# Around a helix-borne tryptophan: notes on a nanobody against a sigma factor

The most distinctive feature of this site is a tryptophan on a helix, a broad aromatic surface among glutamates, glutamines and small greasy side chains. It belongs to a sigma-70 family RNA polymerase sigma factor from Cytobacillus oceanisediminis, possibly one domain of it. Sigma factors guide bacterial RNA polymerase to promoters. The binder is a nanobody, a single antibody domain that reads its target mainly through three loops, CDR1 to CDR3.

Structures and binding outcomes alike are computed here, not measured, and any of them could be wrong.

Target sequence: MESFEQVAAQYEPMIHQIIRSLSIYKNQEEYFQIALIRLWEAWNLFDHTQGKFLTFAYTIVKQKLIDELRKTRMQKNSTCHPE

Starting binder: QVQLQESGGGLVQPGGSLRLSCAASGRLFNIIGVSWFRQAPGKEREFVAVALRGGSRTFYADSVQGRFTVSRDDAKNTVYLQMNSLKPEDTAVYYCAITQRSSSTSFYIYWGQGTQVTVSS

Predicted complex (target, then binder):
């Protein structure tokens, strides 16, 4: 069984790719920490008999960072059209 | 070489409170975040809370949201976890961890030794 440090180091390039693909230019290290925690959760939840962990992890981590970006925009200024 | 020492664990009744401390020593620079994890018997170590660099952003596991608060005292190199409204399900060994950036493409995670929290009547 790999330690979390080994798992995290293996997938660090994936996390950087996701951060870059979402055009995250500020607070990158905060998003890295968030991604790392989500990767830990994904590793613990993944049924290793069900498929490839990389695809599962990529989807979940990317979605988490998207959600965090949306929260940041909502906190700064929410501009909505009236109904 | 970063060394972490947790303290403040113990036995508490349901509904009670505890405050855990994690004192860090050694060379502390480029800290990305300081986290708390826990491990109950027979279970995997799970995320509890994190205080990100800069101090203003914190995140919590759903199971502790609203009951636990993580905070930092950077002057003392200490991180705290205030645990309120404790439940038997919170029984675990609690670990603090520090994520440190070592280069643009590498990082280290330092773990403490753990402190036991037991919630039972």

Residues are numbered sequentially along each chain, so binder numbers do not follow an antibody scheme. The tryptophan is the target's Trp40. In the starting model, the binder's framework residues Phe37, Arg45 and Trp111 pack against it. Arg57 (CDR2) pairs with the target's Glu30 and Glu68, and Arg101 (CDR3) with its Glu12 and Glu29. Each variant below is compared with the parent sequence, meaning the best design up to that point.

## The CDR3 aromatic and the loop edges

The first variant combines Ile32 to Leu in CDR1 with Ser104 to Phe and Phe107 to Tyr in CDR3. Ile32 packs against the target's Glu29, Phe32 and Gln33. Ser104 only grazes Glu12 and His16, while Phe107 fills a pocket lined by Ala8, Ala9, Glu12, Phe32 and Leu36. Modelled in complex with the target, the triple variant is seemingly a weaker binder, and the parent stays. Its pose is too uncertain to give new contacts. One possible reason is that tyrosine brings a polar hydroxyl to a largely greasy pocket, but the three substitutions are not separated.

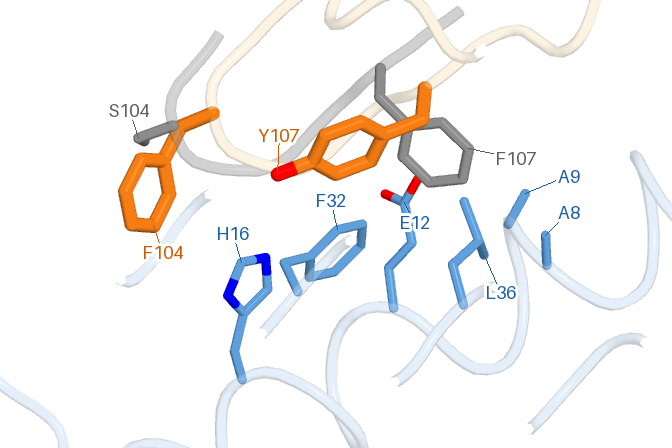
Phe107 to Tyr and Ser104 to Phe, with the old side chains in gray, the new ones in orange and the target's Ala8, Ala9, Glu12, His16, Phe32 and Leu36 in blue. The close-ups each come from a single predicted structure, whose polar contacts are dashed; a bond that most other predictions lack is treated as absent in the text.

Next come Asn30 to Gly in CDR1 and Gly55 to Phe in CDR2. Neither original residue holds a steady contact with the target. For this variant, predicted affinity relative to the parent sequence falls, so neither substitution is kept. No reliable pose shows where Phe55 goes. Replacing the smallest residue with a large greasy one may disturb the loop, though Asn30 to Gly could also contribute.

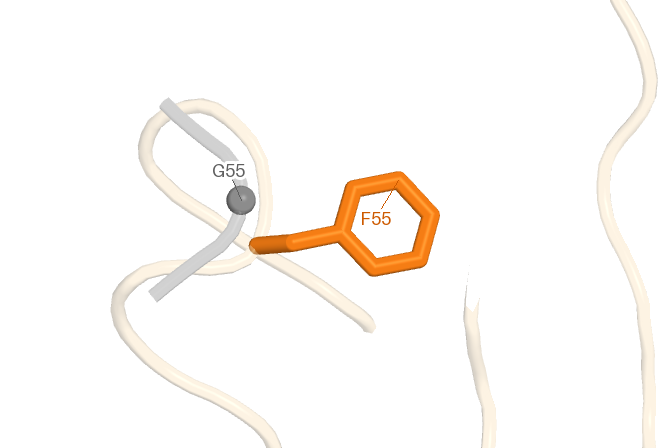
Gly55 to Phe, with the variant laid onto the earlier design's pose and no target residue close enough to be drawn.

## CDR2 beside Ile34 and Glu68

A single substitution follows: Phe59 to Ile, at the end of CDR2. Phe59 packs on the target's Ile34 and Glu68. Phe59 to Ile in the binder — predicted to strengthen binding to the target by a large margin. Ile59 joins the parent sequence. It keeps the contact with Ile34 and gives up the one with Glu68. Elsewhere, the backbone of Gly33 gains a hydrogen bond to the target's Gln33, and Trp111 gains one to Glu5. A compact aliphatic side chain probably suits Ile34 without pressing an aromatic ring against a charged glutamate.

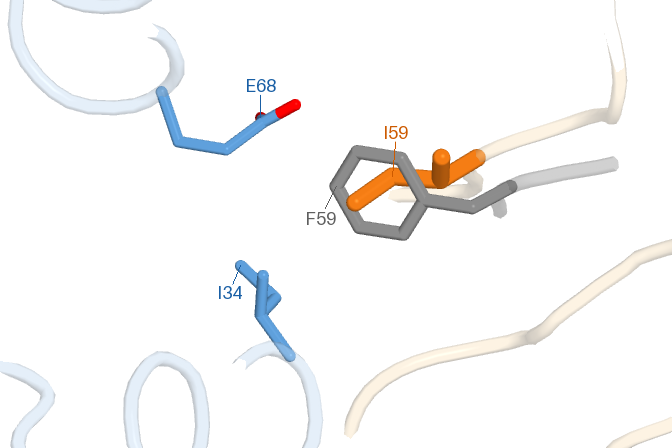
Phe59 to Ile beside the target's Ile34 and Glu68.

## CDR1 and CDR3 around Gln33, Phe4 and Glu5

This variant carries Gly33 to Asn in CDR1, with Thr105 to Asn and Ile109 to Val in CDR3. The backbone of Gly33 hydrogen-bonds to the target's Gln33, Thr105 lightly touches Glu12, and Ile109 packs on Phe4 and Glu5. Modelled in complex with the target, the variant is seemingly a much weaker binder. The parent is unchanged. Without a dependable pose, the loss cannot be traced to a contact. Valine is smaller than isoleucine and may fill the space by Phe4 less well, but that is only one of three changes.

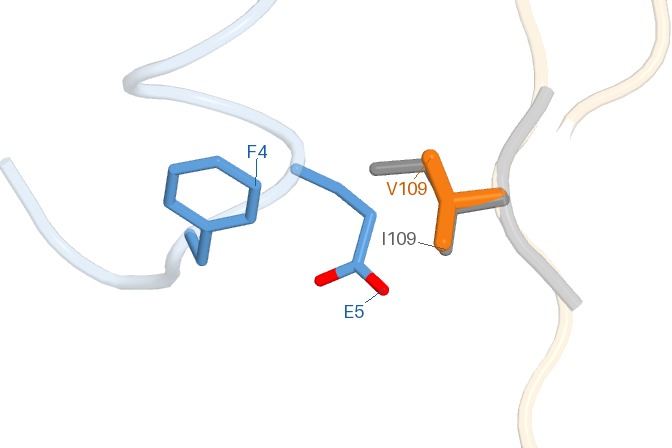
Ile109 to Val near the target's Phe4 and Glu5, with the variant laid onto the earlier design's pose.

Gly33 to Asn and Thr105 to Asn appear again, now with Leu52 to Ile in CDR2. Leu52 packs on the target's Glu30, Gln33 and Ile34. For this variant, predicted affinity relative to the parent sequence falls steeply, and nothing is carried forward. The new contacts cannot be read with confidence. Isoleucine branches close to the backbone and leucine does not, so the changed shape may matter. The shared asparagines remain equally possible causes.

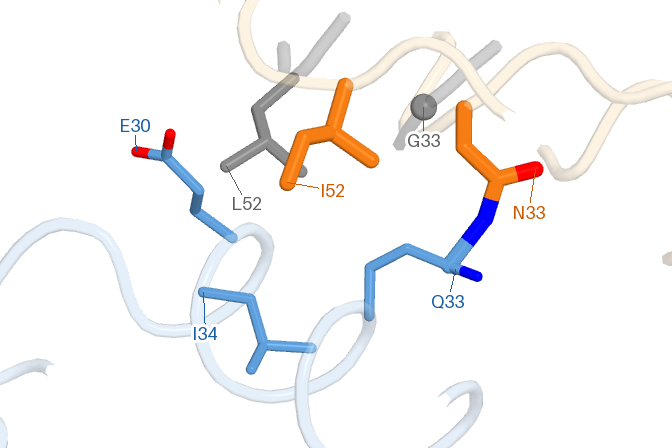
Leu52 to Ile and Gly33 to Asn near the target's Glu30, Gln33 and Ile34.

The next set lies wholly in CDR3: Thr99 to Leu, Thr105 to Asn and Ile109 to Val. Thr99 hydrogen-bonds to the target's Gln33, Thr105 grazes Glu12, and Ile109 packs on Phe4 and Glu5. The three together in the binder — predicted to weaken binding to the target greatly. The parent stands. The model does not settle on a pose. Thr99 to Leu removes a polar group that served Gln33, a plausible cost, but this variant alone cannot show which substitution is responsible.

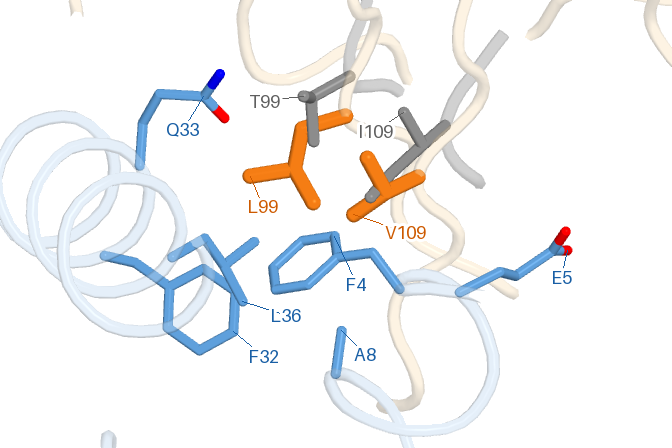
Ile109 to Val and Thr99 to Leu near the target's Phe4, Glu5, Ala8, Phe32, Gln33 and Leu36.

## A charge in the Phe107 pocket

Here Gly33 becomes Arg, Leu52 becomes Met and Phe107 becomes Lys. The old residues supply a backbone hydrogen bond to the target's Gln33, packing on Glu30, Gln33 and Ile34, and packing on Ala8, Ala9, Glu12, Phe32 and Leu36, respectively. Modelled in complex with the target, the variant is seemingly a far weaker binder, and the parent is retained. No trustworthy contacts emerge. Lysine could in principle pair with Glu12, but placing its charge among alanines, phenylalanine and leucine is probably costly.

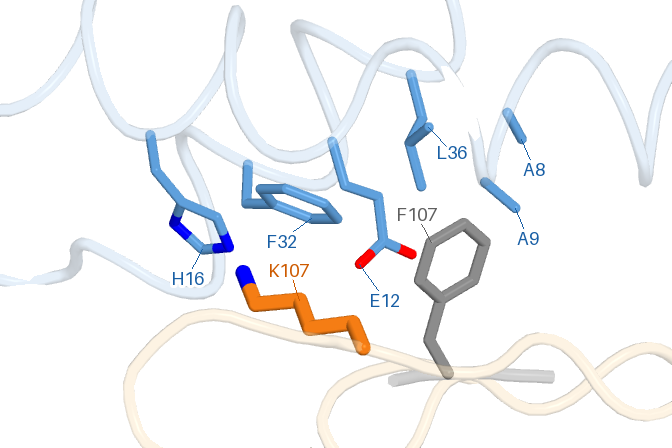
Phe107 to Lys near the target's Ala8, Ala9, Glu12, His16, Phe32 and Leu36.

## Polar and charged side chains at position 59

Gly55 to His, Ile59 to Ser and Ser104 to Tyr are tested together. Gly55 has no steady target contact, Ile59 packs on the target's Ile34, and Ser104 lightly touches Glu12 and His16. For this variant, predicted affinity relative to the parent sequence drops sharply, so Ile59 remains. The pose is unresolved. Serine is small and polar, and probably replaces little of isoleucine's greasy contact with Ile34. The two bulkier neighbours may add to the loss.

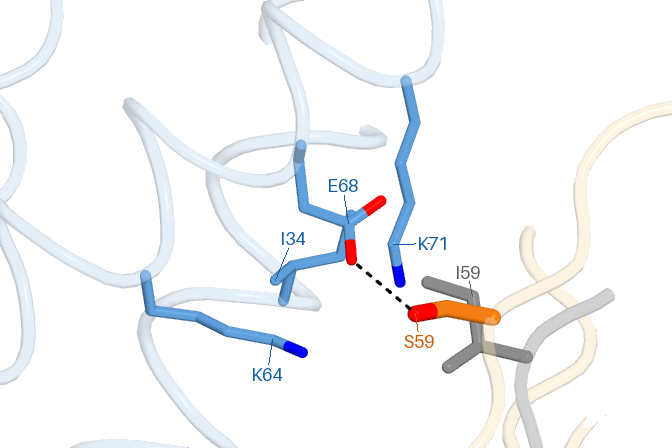
Ile59 to Ser near the target's Ile34, Lys64, Glu68 and Lys71.

Position 59 changes again, Ile59 to Arg, alongside Gly33 to Asn and Ser106 to Arg. Ile59 packs on the target's Ile34, the backbone of Gly33 hydrogen-bonds to Gln33, and Ser106 barely meets Glu12. This trio in the binder — predicted to weaken binding to the target by a wide margin. The parent is kept. No clear pose is available. Arginine might be expected to attract Glu68, yet a charged side chain is a poor match for Ile34, which may outweigh any such gain.

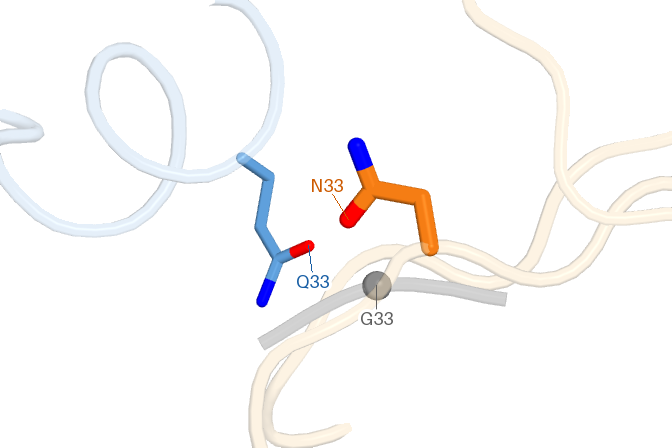
Gly33 to Asn beside the target's Gln33.

## CDR3 against Trp40

Thr99 to Leu and Thr105 to Asn return, this time with Ile109 left in place. Thr99 still hydrogen-bonds to the target's Gln33, and Thr105 grazes Glu12. Modelled in complex with the target, this pair is seemingly a stronger binder than the parent, and both substitutions are carried forward. Leu99 packs on Phe4 and Trp40, while its backbone hydrogen-bonds to Gln33. Asn105 makes no steady contact. Arg53 gains a salt bridge with Glu29, although Ile32, Gly33 and Leu52 each lose a contact. Greasy Leu99 against Trp40 is a likely contributor. The earlier triple differs from this pair only by Ile109 to Val, so in that setting the valine accounts for the predicted loss.

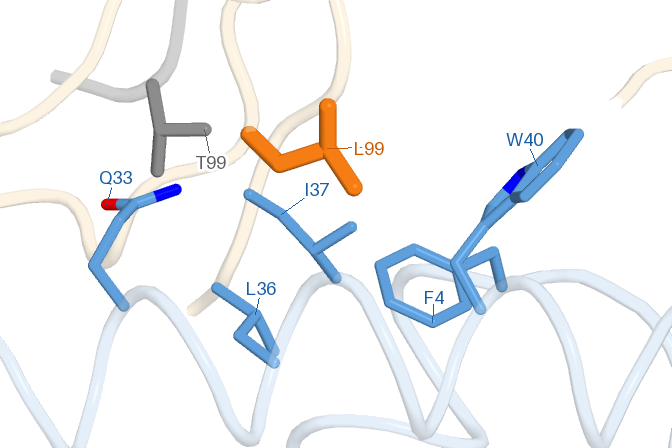
Thr99 to Leu near the target's Phe4, Gln33, Leu36, Ile37 and Trp40, with the old binder laid onto the new pose.

## The CDR2 floor and the CDR3 rim

The next variant has Gly33 to Asn, Val50 to Ser in CDR2 and Tyr108 to Asp in CDR3. In the current parent, Gly33 only brushes the target's Gln33, Val50 packs on Ile37, and Tyr108 skims Glu5. For this variant, predicted affinity relative to the parent sequence falls heavily. The parent stays. No pose can be relied on, but Asp108 would bring a negative charge near Glu5, and like charges repel. Val50 to Ser also gives up greasy surface facing Ile37.

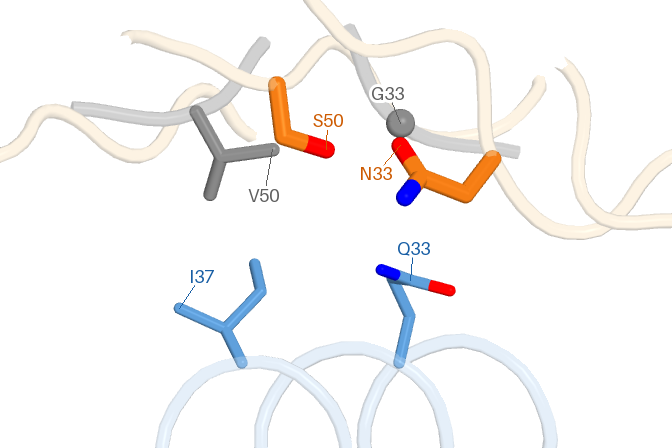
Gly33 to Asn and Val50 to Ser near the target's Gln33 and Ile37.

Arg53 to Lys, Leu99 to Phe and Tyr108 to Phe come next. Arg53 forms a salt bridge with the target's Glu29. Leu99 packs on Phe4 and Trp40, with a backbone hydrogen bond to Gln33, and Tyr108 lightly touches Glu5. The combination in the binder — predicted to weaken binding to the target severely. None of it is kept. Lys53 has no steady contact, and Phe99 reaches Phe4 and Leu36 but loses both Trp40 and the bond to Gln33. Phe108 touches Glu5 much as before. The lost charge pairing and the bulkier Phe99 are both plausible causes.

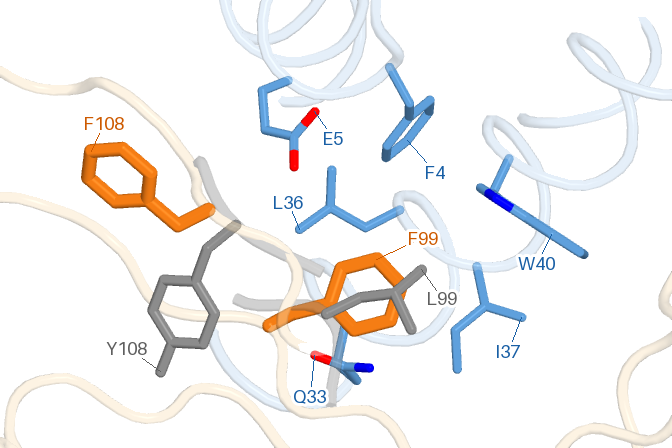
Leu99 to Phe and Tyr108 to Phe near the target's Phe4, Glu5, Gln33, Leu36, Ile37 and Trp40.

Now Leu52 to Ile is paired with Ile109 to Val. Leu52 packs on the target's Glu30 and Gln33. Ile109 packs on Phe4 and Trp40, and its backbone hydrogen-bonds to Glu5. Modelled in complex with the target, the double variant is seemingly a much weaker binder, so the parent remains. The new pose is unclear. Both substitutions alter the shape of aliphatic side chains at the interface, which may loosen packing, but their effects cannot be divided.

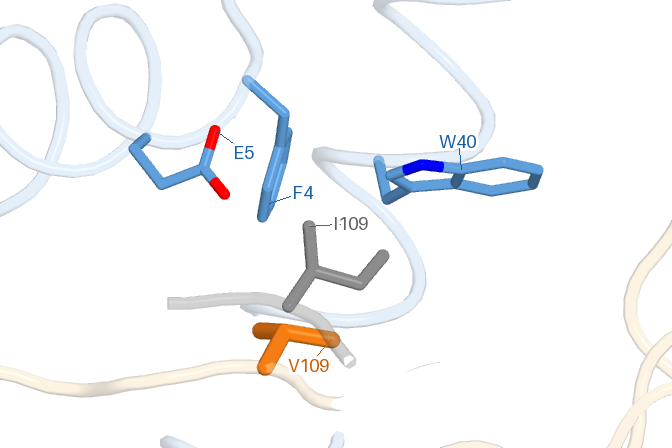
Ile109 to Val near the target's Phe4, Glu5 and Trp40, with the variant laid onto the earlier design's pose.

Leu52 to Met, Tyr108 to Phe and Ile109 to Val follow, starting from the same old contacts, with Tyr108 again only skimming Glu5. For this variant, predicted affinity relative to the parent sequence rises plainly, and all three enter the parent. Met52 packs on Glu30, Gln33 and also Ile34. Val109 packs on Phe4 and Glu5, and Phe108 still just touches Glu5. The backbones of Arg45 and Asn105 gain hydrogen bonds to Asn44 and Glu12. Methionine's long, flexible side chain may explain the added reach to Ile34. Val109 is evidently tolerated in this company.

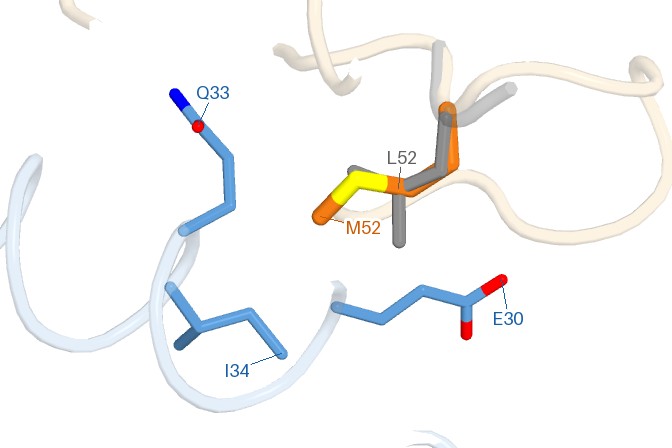
Leu52 to Met near the target's Glu30, Gln33 and Ile34.

## CDR1 and CDR2 across Gln33 and Ile34

Ile32 to Val, Gly33 to Asn and Ile59 to Val are introduced together. Ile32 packs on the target's Glu29 and Gln33, Gly33 barely reaches Gln33, and Ile59 packs on Ile34 and Glu68. The triple substitution in the binder — predicted to strengthen binding to the target clearly. All three are carried forward. Val32 loses steady contact, Val59 keeps Ile34, and Asn33 both packs on Gln33 and hydrogen-bonds to it. Two polar amide side chains are well matched, so Asn33 is a likely contributor, though the variant does not isolate it.

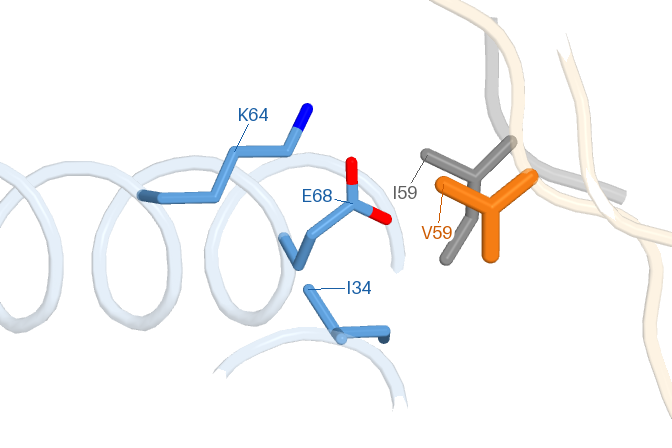
Ile59 to Val near the target's Ile34, Lys64 and Glu68.

## The CDR3 arginine and its neighbours

Met52 to Leu, Arg101 to Ala and Asn105 to Val are made in this new parent. Met52 packs on the target's Glu30, Gln33 and Ile34. Arg101 packs on Glu12 and Phe32 and forms a salt bridge with Glu12, to which the backbone of Asn105 also hydrogen-bonds. Modelled in complex with the target, the variant is seemingly a far weaker binder, and the parent is unchanged. Leu52 loses Ile34, Ala101 only brushes Leu36, and Val105 has no steady contact. Loss of the charge pairing with Glu12 is the likeliest large cost.

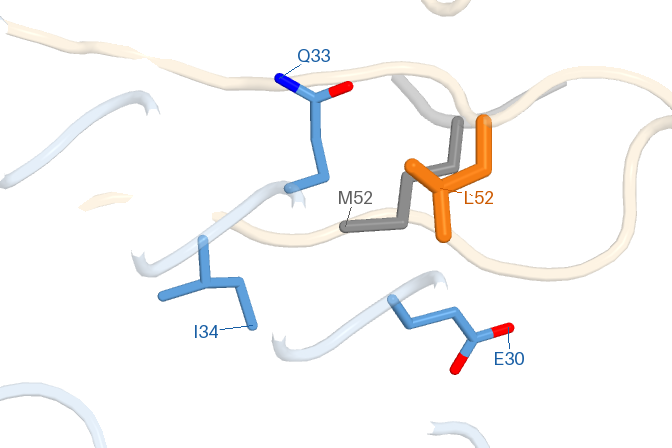
Met52 to Leu near the target's Glu30, Gln33 and Ile34.

Asn33 to Tyr, Leu99 to Phe and Val109 to Thr are also combined. Asn33 hydrogen-bonds to and packs on the target's Gln33. Leu99 packs on Trp40, with its backbone bonded to Gln33, and Val109 packs on Glu5. For this variant, predicted affinity relative to the parent sequence falls by a large margin, and none is kept. Yet Tyr33 packs on Glu29 and Gln33, Phe99 keeps its backbone bond and touches Leu36, Ile37 and Trp40, and Thr109 hydrogen-bonds to Glu5. These local gains do not explain the result. Bulkier side chains may shift the loops, since hydrogen bonds from Arg45, Ser56 and Asn105 disappear.

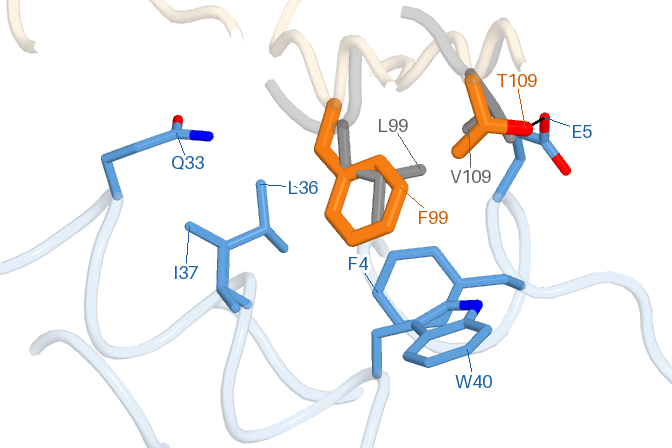
Leu99 to Phe and Val109 to Thr near the target's Phe4, Glu5, Gln33, Leu36, Ile37 and Trp40.

## The final interface

The best design is therefore the parent carrying Val32, Asn33, Met52, Val59, Leu99, Asn105, Phe108 and Val109. It is predicted to bind far better than the starting design.

Final binder: QVQLQESGGGLVQPGGSLRLSCAASGRLFNIVNVSWFRQAPGKEREFVAVAMRGGSRTVYADSVQGRFTVSRDDAKNTVYLQMNSLKPEDTAVYYCAILQRSSSNSFFVYWGQGTQVTVSS

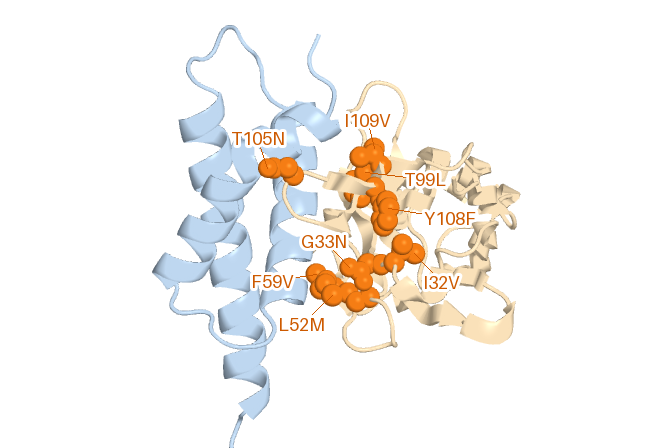
The whole final complex, with the target in pale blue, the binder in pale orange and the side chains that differ from the start as orange spheres.

## What this target wants from a binder

The predictions favor a greasy centre ringed by charge pairs. Around Trp40, they favor keeping Phe37, Arg45 and Trp111, with leucine at position 99; both variants with Phe99 fare much worse, though always in company. Phe107 suits the pocket of Ala8, Ala9, Phe32 and Leu36, and the variants with tyrosine or lysine there lose ground.

Beside Ile34, position 59 favors a compact aliphatic residue. The gain from phenylalanine to isoleucine is the one improvement here credited to a single substitution. Valine also appears in a better design, while serine and arginine appear only in much weaker ones. Met52 spans Glu30, Gln33 and Ile34 in the final model, but methionine also occurs in a failed combination, so its value depends on its partners.

The acidic residues call for well-placed positive charge: Arg53 toward Glu29, Arg57 toward Glu30 and Glu68, and Arg101 toward Glu12. Facing Gln33, Asn33 offers a matching polar group in the final design, yet it accompanied several earlier losses. Val109 is similarly dependent on context.

What to avoid, on these predictions, is charge or extra polarity in the greasy pockets, negative charge near Glu5, and bulk at Gly55. Most of these cautions come from combined substitutions, so they are best treated as leads to test one at a time.